Edits to a minibinder against a DUF4265 domain-containing protein

The target was a DUF4265 domain-containing protein from Gammaproteobacteria, possibly a single domain of it, with this sequence: MSRKYAIALHASVVLPQRDAWIHAAWDDVPVSHFQSDEDLNNCSFLDLKVNKWEIGSEERAEESEPFIRVEILRAHALVEHLGETVYRQPVDAAQEIILVLELDDGGNELDEGLLKRLVSILAEGNRLYCWKDGFRLAGMEFAQAVPTLKDVQLGLQQKGGTFRKS

The site lay mainly across a set of strands and their neighbouring loops. Facing it were two helices of an 81-residue minibinder, which began as: VRFDLDFSGLSEAEALRKIDKEFRKLLFALQELMDAVIDQARRNGASPEEVARLESAKDAIQAPLFEIYDEIRRMVRRAER

Predicted structure:
């Protein structure tokens, strides 16, 4: 199961602010974050952590609350990235930006579902890559694997991180 | 929060990935603590001027750490070649 995605967006895109993006993906779950700039359109990174202990489903422990790391690669940083990372279908650094989203070590299926939801909000209408020995265009299996909002809400409420995709 | 700063037996790439993870944990912990200090100051009736000074200090601390984190992220990407 993939834990790393890349979304290619047109360079002129206006990214939603963090709160709107999180709300669309997860509704009102408690999230801790830090980011390099308040405006995601000027931001190079955003790191997120769902505070499961505030929901009561988990004790506070680093292995139960993995980070979701978002890197926003533009212009020179994107050119450097493309020279260092395999994309099996081309990315046009002159016309595009790349968001790389990755679940940190230690997550479970619920965390992978949370990642997929977050990815899915911005991937709609845009090229999406999954990491499989380099970045490859995602097929229809990604859309079929994205849990619903209800699925993740139920998973966050269940002790031990039990998760069931409907 | 717990930090693991034992790098013995690690390859260069493994050590770098560990630095990345531990630094991210530090950034989160430091932000939580600074926010808690500011929140407590508000509950204690701190003046708008004192709260503004604390917020400015938080920003001043975070800015150079975010620059270092950007560089750590760049190094991690290079190591993944």
């Amino acid at each position: 199961m993939s834990r790393k995605y890349a979304i290619a967006l047109h360079a002129s895109v206006v990214l939603p602010q963090r709160d709107a993006w999180i709300h669309a993906a997860w509704d009102d779950v408690p999230v801790s974050h830090f980011q390099s700039d308040e405006d995601l359109n000027n931001c190079s990174f955003l790191d997120l952590k769902v505070n499961k202990w505030e929901i009561g489903s988990e004790e506070r422990a680093e292995e139960s609350e993995p980070f979701i790391r978002v890197e926003i690669l533009r212009a020179h940083a994107l050119v450097e990235h493309l020279g260092e990372t395999v994309y099996r279908q081309p990315v046009d650094a002159a016309q595009e930006i790349i968001l790389v989203l990755e679940l940190d070590d230690g997550g479970n299926e619920l965390d992978e579902g949370l990642l997929k939801r977050l990815v899915s909000i911005l991937a709609e209408g845009n090229r999406l890559y999954c990491w499989k020995d380099g970045f490859r265009l995602a097929g229809m299996e990604f859309a079929q694997a994205v849990p619903t909002l209800k699925d993740v809400q139920l998973g966050l409420q269940q002790k031990g991180g039990t998760f069931r995709k409907s | 929060v717990r930090f693991d700063l034992d790098f013995s037996g690690l390859s260069e790439a493994e050590a770098l990935r560990k630095i990345d993870k531990e630094f991210r944990k530090l950034l989160f912990a430091l932000q939580e603590l600074m926010d808690a200090v500011i929140d407590q100051a508000r509950r204690n009736g701190a003046s708008p001027e004192e709260v503004a000074r604390l917020e400015s200090a938080k920003d001043a601390i975070q800015a150079p750490l975010f620059e270092i984190y950007d560089e750590i992220r760049r190094m991690v990407r290079r190591a993944e070649r």

On the target, the aromatic residues F34, F45 and F67 sat among charged ones, including D47, K49, R69 and E71 in the strands and D104 and D105 in a loop. All the complexes described here were modelled, and the binding outcomes are predictions drawn from them, not measurements.

The first mutant was L27F, in the binder's first helix, where the leucine rested against target F34. Compared with the starting design, it was predicted to bind far worse. It had no reliable placement on the target, and a plausible reading is that the space beside F34 could take a leucine but not a rigid ring. L27 stayed.

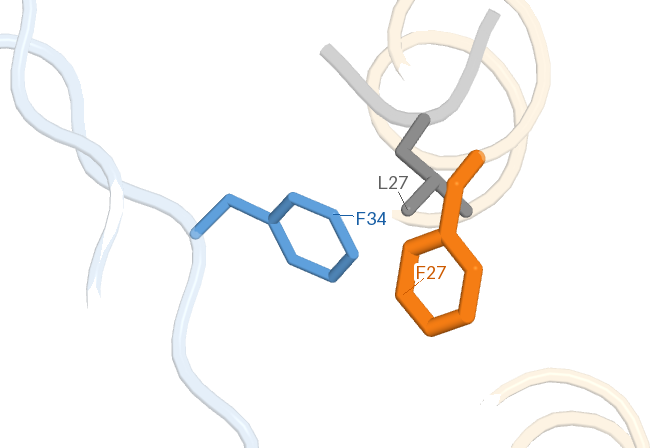
L27F beside target F34, with the old side chain in gray, the new one in orange and the target in blue. The close-ups each come from a single predicted structure, whose polar contacts are dashed; the description keeps to bonds found in a majority of the models.

K21Y replaced a first-helix lysine that only grazed target D104 and D105. With this edit applied, predicted binding was enhanced. The tyrosine lay against target F67 and hydrogen-bonded to the backbone of target E65, so ring and hydroxyl together probably offered more than a lysine loosely placed near two acids. Elsewhere, binder E32 gained a salt bridge to target K49 and binder Y69 a hydrogen bond to target R69, while binder K25, D70 and R78 each gave up a polar contact. This mutant became the running best.

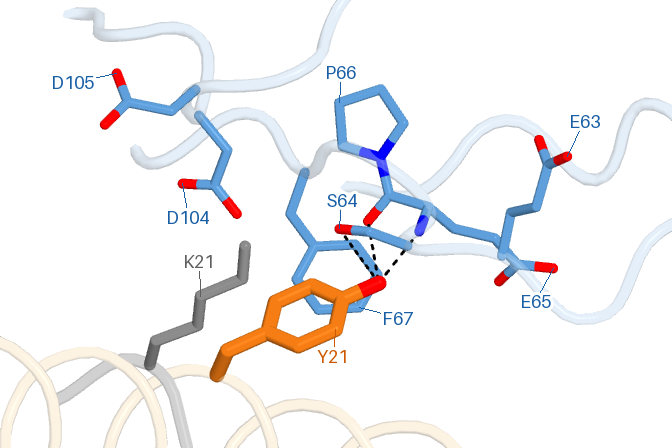
K21Y with target residues E63 through F67, D104 and D105.

F28D changed a first-helix phenylalanine that reached across target S32, H33, F34, D47, L48, K49 and F67. Computed against the running best, the outcome was strongly negative for binding, and no trustworthy complex emerged. Aspartate removed a broad packing surface and would have put a partly buried negative charge near target D47, both likely to be costly. F28 was kept.

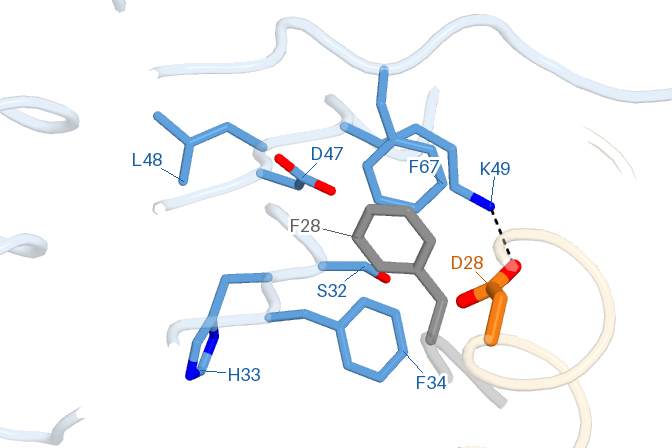
F28D among target S32, H33, F34, D47, L48, K49 and F67.

L33F altered a first-helix leucine that had no lasting contact with the target. Once the edit was in place, the binder was predicted to bind more tightly. The phenylalanine made no lasting contact either, so the interface does not explain the gain. Better packing within the binder is possible, but that is a guess. L33F was carried forward alongside K21Y.

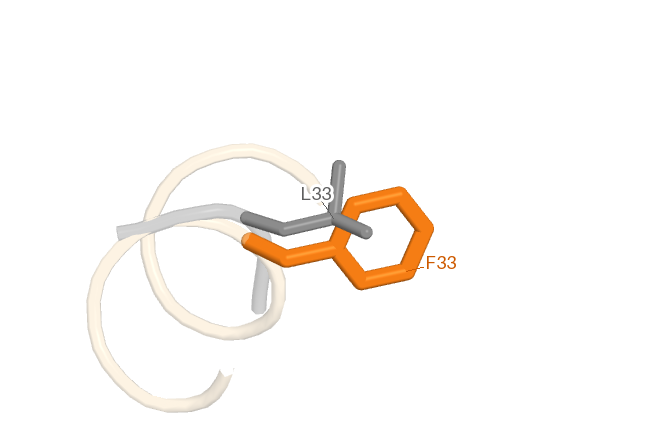
L33F on the binder, with no target residue near enough to be drawn.

Next came Q31L, at a first-helix glutamine that brushed target H33 and F34. Set against the running best, its predicted binding was about equivalent. The leucine settled onto target F34, and binder Y21 picked up a contact with target D104. Perhaps the added hydrophobic contact was too peripheral to matter. The running best retained Q31.

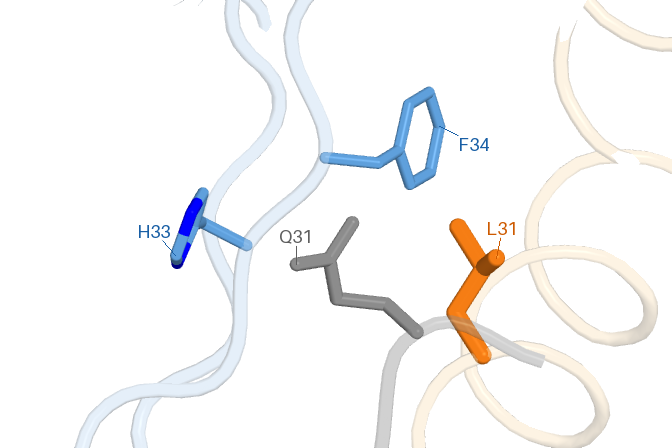
Q31L next to target H33 and F34.

The following mutant combined R2Y, at a binder loop arginine with no steady target contact, and Y21L, at the tyrosine that engaged target F67 and the E65 backbone. With both applied, predicted binding was greatly reduced, and the binder could not be placed with confidence. Leucine has neither the ring nor the hydroxyl, which makes Y21L the likelier cause, although neither edit was tested alone. Both were dropped.

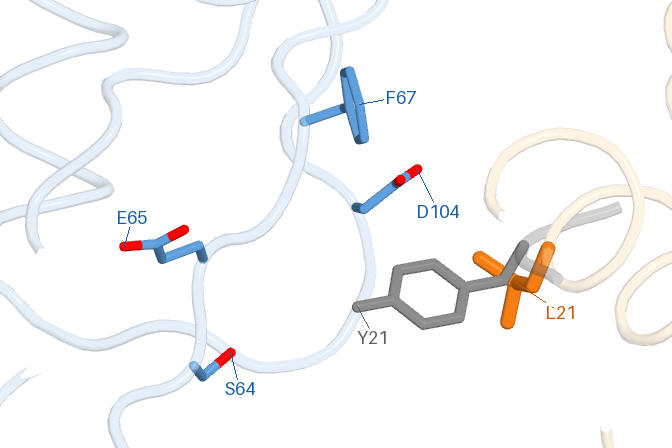
Y21L with target S64, E65, F67 and D104.

R24L and Y69L changed one residue in each helix. Binder R24 lay against target F34, F67 and R69 and formed salt bridges with D47 and D104. Binder Y69, in the second helix, packed against target F34, F45 and D47 and hydrogen-bonded to D47 and R69. The computed outcome was heavily negative for binding relative to the running best, with no dependable bound arrangement. Two leucines could supply none of those polar links, which probably mattered, but the loss cannot be apportioned between them. Neither was retained.

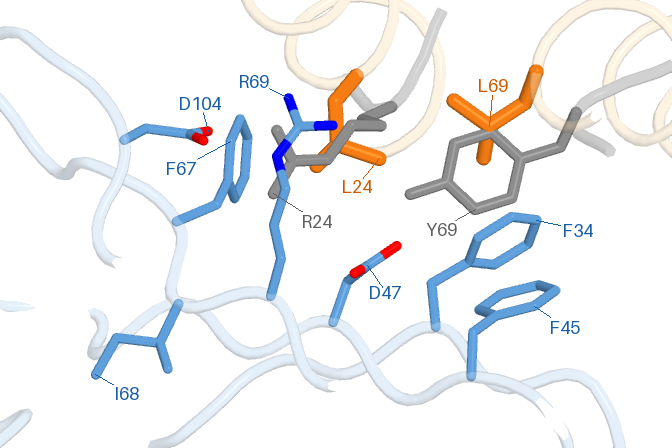
R24L and Y69L facing target F34, F45, D47, F67, R69 and D104.

Y21R returned to the binder tyrosine that touched target F67 and the E65 backbone. With arginine there, the binder was expected to hold the target much more loosely than the running best did. The new side chain merely grazed target D104, and both tyrosine contacts were gone. Binder R24 also lost its salt bridge to target D47, and new polar contacts from binder K25, Q31 and E32 evidently did not compensate. Like the original lysine, arginine seemed to get little from the nearby acids. Y21 stayed.

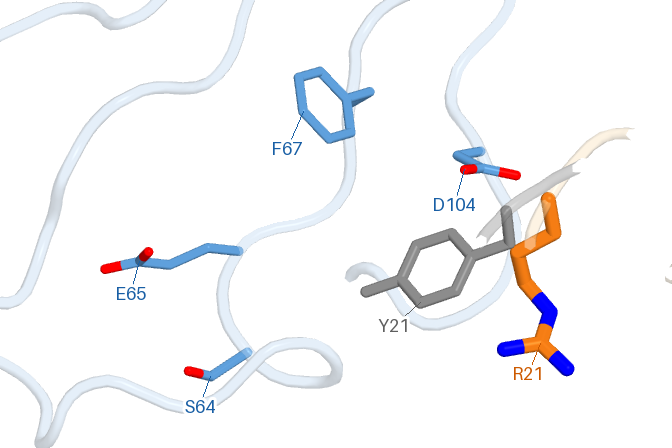
Y21R near target S64, E65, F67 and D104.

R24D reversed the charge of the binder arginine that bridged target D47 and D104 while lying close to the positive target R69. Against the running best, this mutant was predicted to be far worse, and it gave no credible complex. Any attraction to target R69 was presumably outweighed by setting an acid near two others and by losing the long chain that lay along target F34 and F67. The edit was discarded.

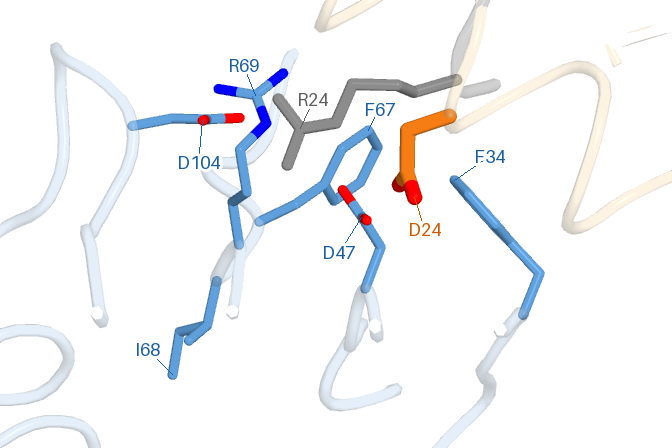
R24D laid onto the earlier design's pose, with target F34, D47, F67, R69 and D104.

R24Y put a ring at the same position, where arginine touched target F34 and F67 as well as the two aspartates. With this edit applied, predicted binding fell sharply, and the binder's placement was again uncertain. Tyrosine can pack against aromatic neighbours but cannot form those salt bridges. Taken with the aspartate and leucine mutants, this suggested that the position needed positive charge on a long, flexible chain. R24 remained.

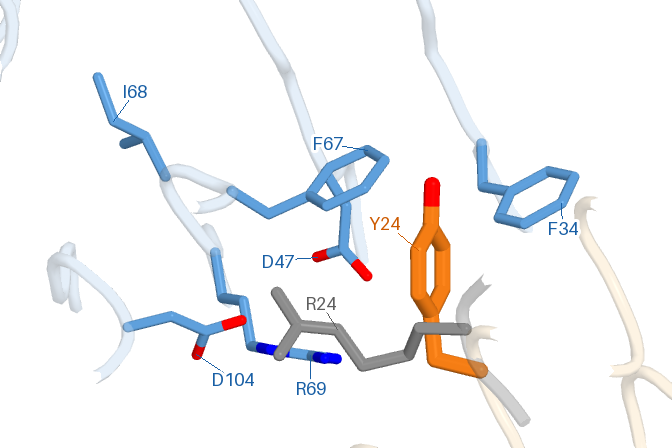
R24Y amid target F34, D47, F67, R69 and D104.

Q31W and R77N came together. Binder Q31 lightly touched target H33 and F34, while binder R77, in the second helix, formed a salt bridge with target E71. Computed against the running best, the pair was negative for binding. The tryptophan found no steady contact, and the asparagine only skimmed target E84. Losing the salt bridge is a reasonable explanation, though the bulky tryptophan may have contributed. Both edits were left behind.

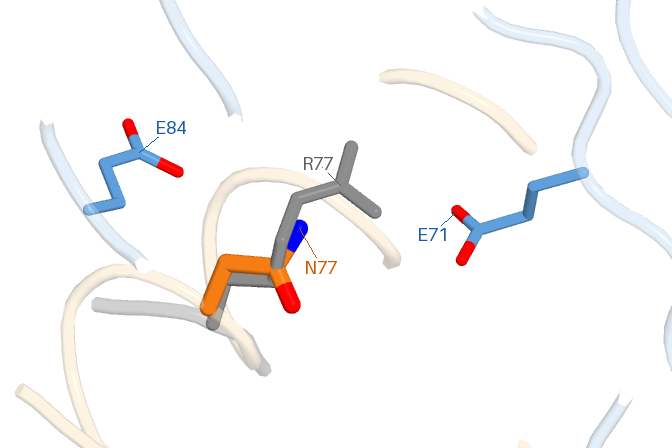
R77N with target E71 and E84.

Y21W was paired with R73E. The tyrosine held target F67 and the E65 backbone, and binder R73, in the second helix, lay against target R69 and formed a salt bridge with target E71. Once both edits were made, the binder was predicted to bind far more loosely, with no reliable geometry. Tryptophan lacks the tyrosine's hydroxyl, and glutamate would face a like charge at target E71, so either or both could have been responsible. The running best was unchanged.

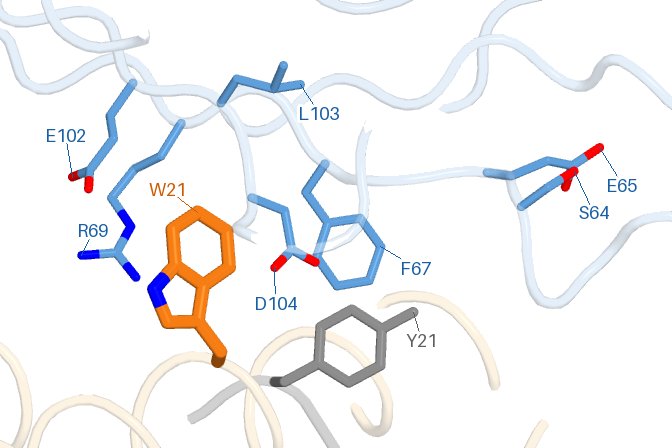
Y21W surrounded by target S64, E65, F67, R69 and E102 through D104.

Y69W enlarged the binder tyrosine that sat on target F34 and F45 and hydrogen-bonded to target D47 and R69. Its predicted binding was far worse than that of the running best, and no convincing complex was found. Aromatic character alone was apparently insufficient: the larger indole may not have fitted, and it could hardly reproduce a hydroxyl able both to donate and to accept a hydrogen bond. Y69 was kept.

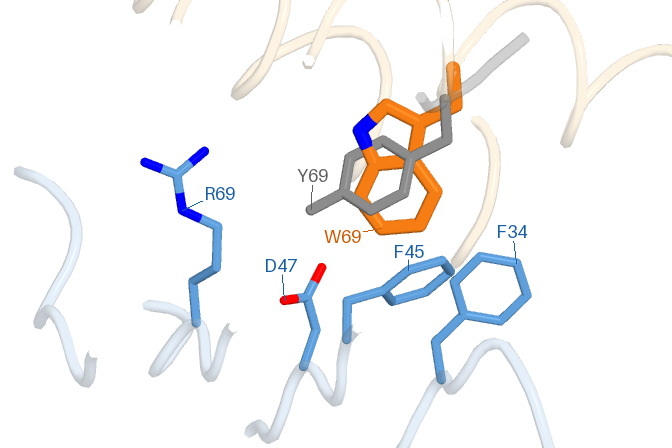
Y69W against target F34, F45, D47 and R69.

F28I and F66I replaced two binder rings. F28 spanned target S32 to F34, D47 to K49 and F67, while F66, in the second helix, covered target F34, Q35, S36 and F45. With the pair applied, modelled binding was much reduced. I28 reached only target S32, H33 and F67, whereas I66 kept its predecessor's partners apart from Q35. Binder R24 lost its packing on target F34, and binder Q31 moved onto that ring. The thinner coverage at position 28 looks the likelier cause, but this mutant did not isolate it. Both phenylalanines stayed.

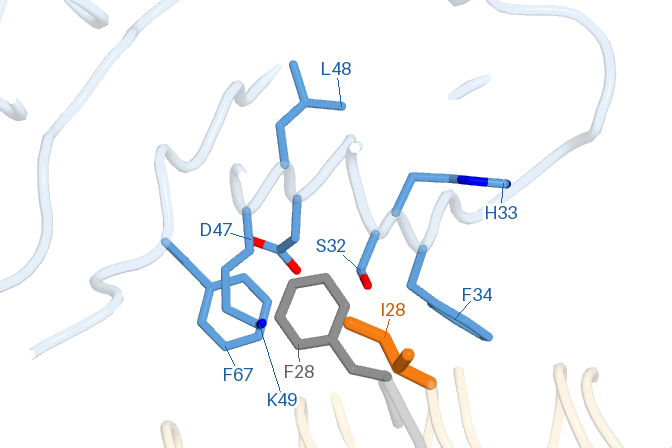
F28I with target S32 through F34, D47 through K49, and F67.

K25D changed a first-helix lysine that leaned on target F67. The computed outcome, relative to the running best, was strongly negative for binding. Aspartate scarcely reached F67, and binder Y21 lost its hold on that ring and on the target E65 backbone, touching target D104 instead. A new salt bridge from binder R17 to target E102 did not make up the difference. The lysine's methylene chain probably helped seat this stretch of helix, and an acid may also have been unwelcome beside an acidic target loop. K25 was retained.

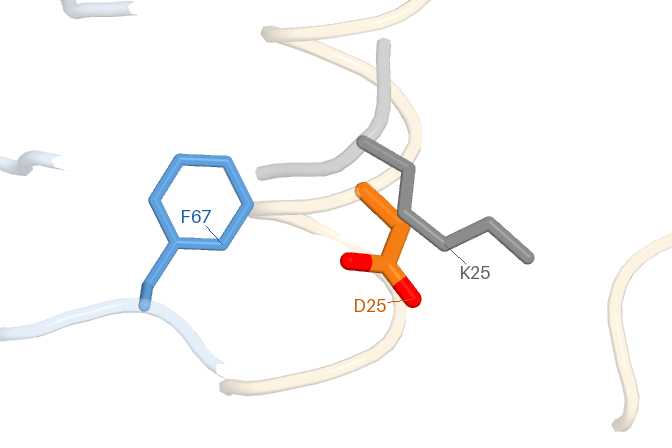
K25D beside target F67.

F28V was a single edit to the binder ring that stretched from target S32, H33 and F34 to D47, L48, K49 and F67. With valine in place, the binder was predicted to bind much more loosely. Valine touched only target F34 and F67. Binder K25 came off target F67 and binder E32 lost its salt bridge to target K49, though binder Q31 gained a hydrogen bond to the target H33 backbone. In keeping with the aspartate and isoleucine mutants, the position seemed to need the breadth of a ring as well as hydrophobicity. The edit was not kept.

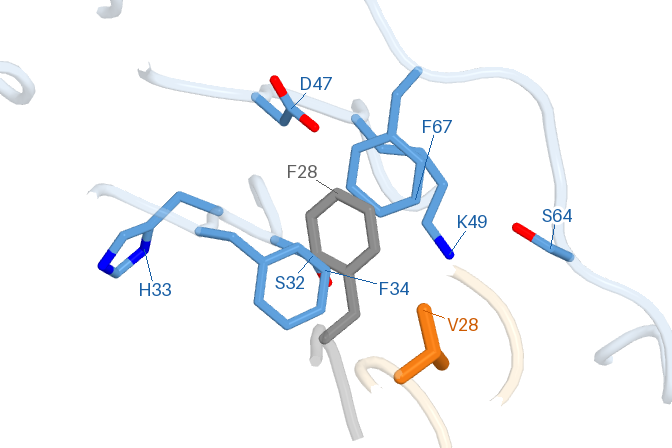
F28V near target S32, H33, F34, D47, K49, S64 and F67.

R17K and E32D were both charge-preserving edits in the first helix. Binder R17 had no steady partner, while binder E32 packed against and hydrogen-bonded to target S32 and formed a salt bridge with target K49. Compared with the running best, this mutant was predicted to bind better. K17 formed a salt bridge with target D105, D32 kept only the hydrogen bond to S32, and binder Q31 came to rest on target H33. The new contacts may have outweighed the lost ones, but neither edit can be credited alone. Both were carried forward.

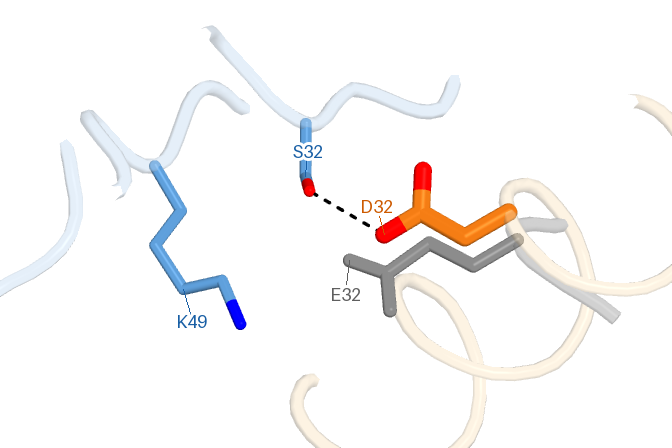
E32D with target S32 and K49.

That mutant was the overall best. It carried R17K, K21Y, E32D and L33F, had a confidently modelled interface, and was predicted to bind far better than the start. Its sequence was: VRFDLDFSGLSEAEALKKIDYEFRKLLFALQDFMDAVIDQARRNGASPEEVARLESAKDAIQAPLFEIYDEIRRMVRRAER

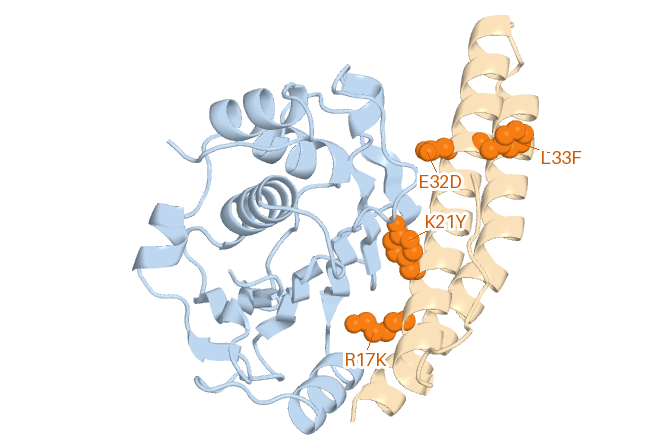
The whole final complex, with the target in pale blue, the binder in pale orange and the side chains that differ from the start as orange spheres.

The predictions favored a binder that covered target F34, F45 and F67 with closely fitted side chains and paired with the polar groups around them. On the first helix, that meant a broad phenylalanine at 28, arginine at 24 to reach target D47 and D104, and tyrosine at 21 to join ring packing with a backbone hydrogen bond, supported by leucine at 27 and lysine at 25. On the second, they favored tyrosine at 69 for target D47 and R69. Phenylalanine at 66 and arginines at 73 and 77, facing target E71, also looked useful, though these were changed only in pairs. Binder K17 and D32 were favored together, F33 helped for no evident reason, and position 31 tolerated leucine. The predictions argued against smaller side chains at 28, more bulk at 27 or 69, basic residues at 21, acids at 24, 25 or 28, and giving up the positive charge at 24.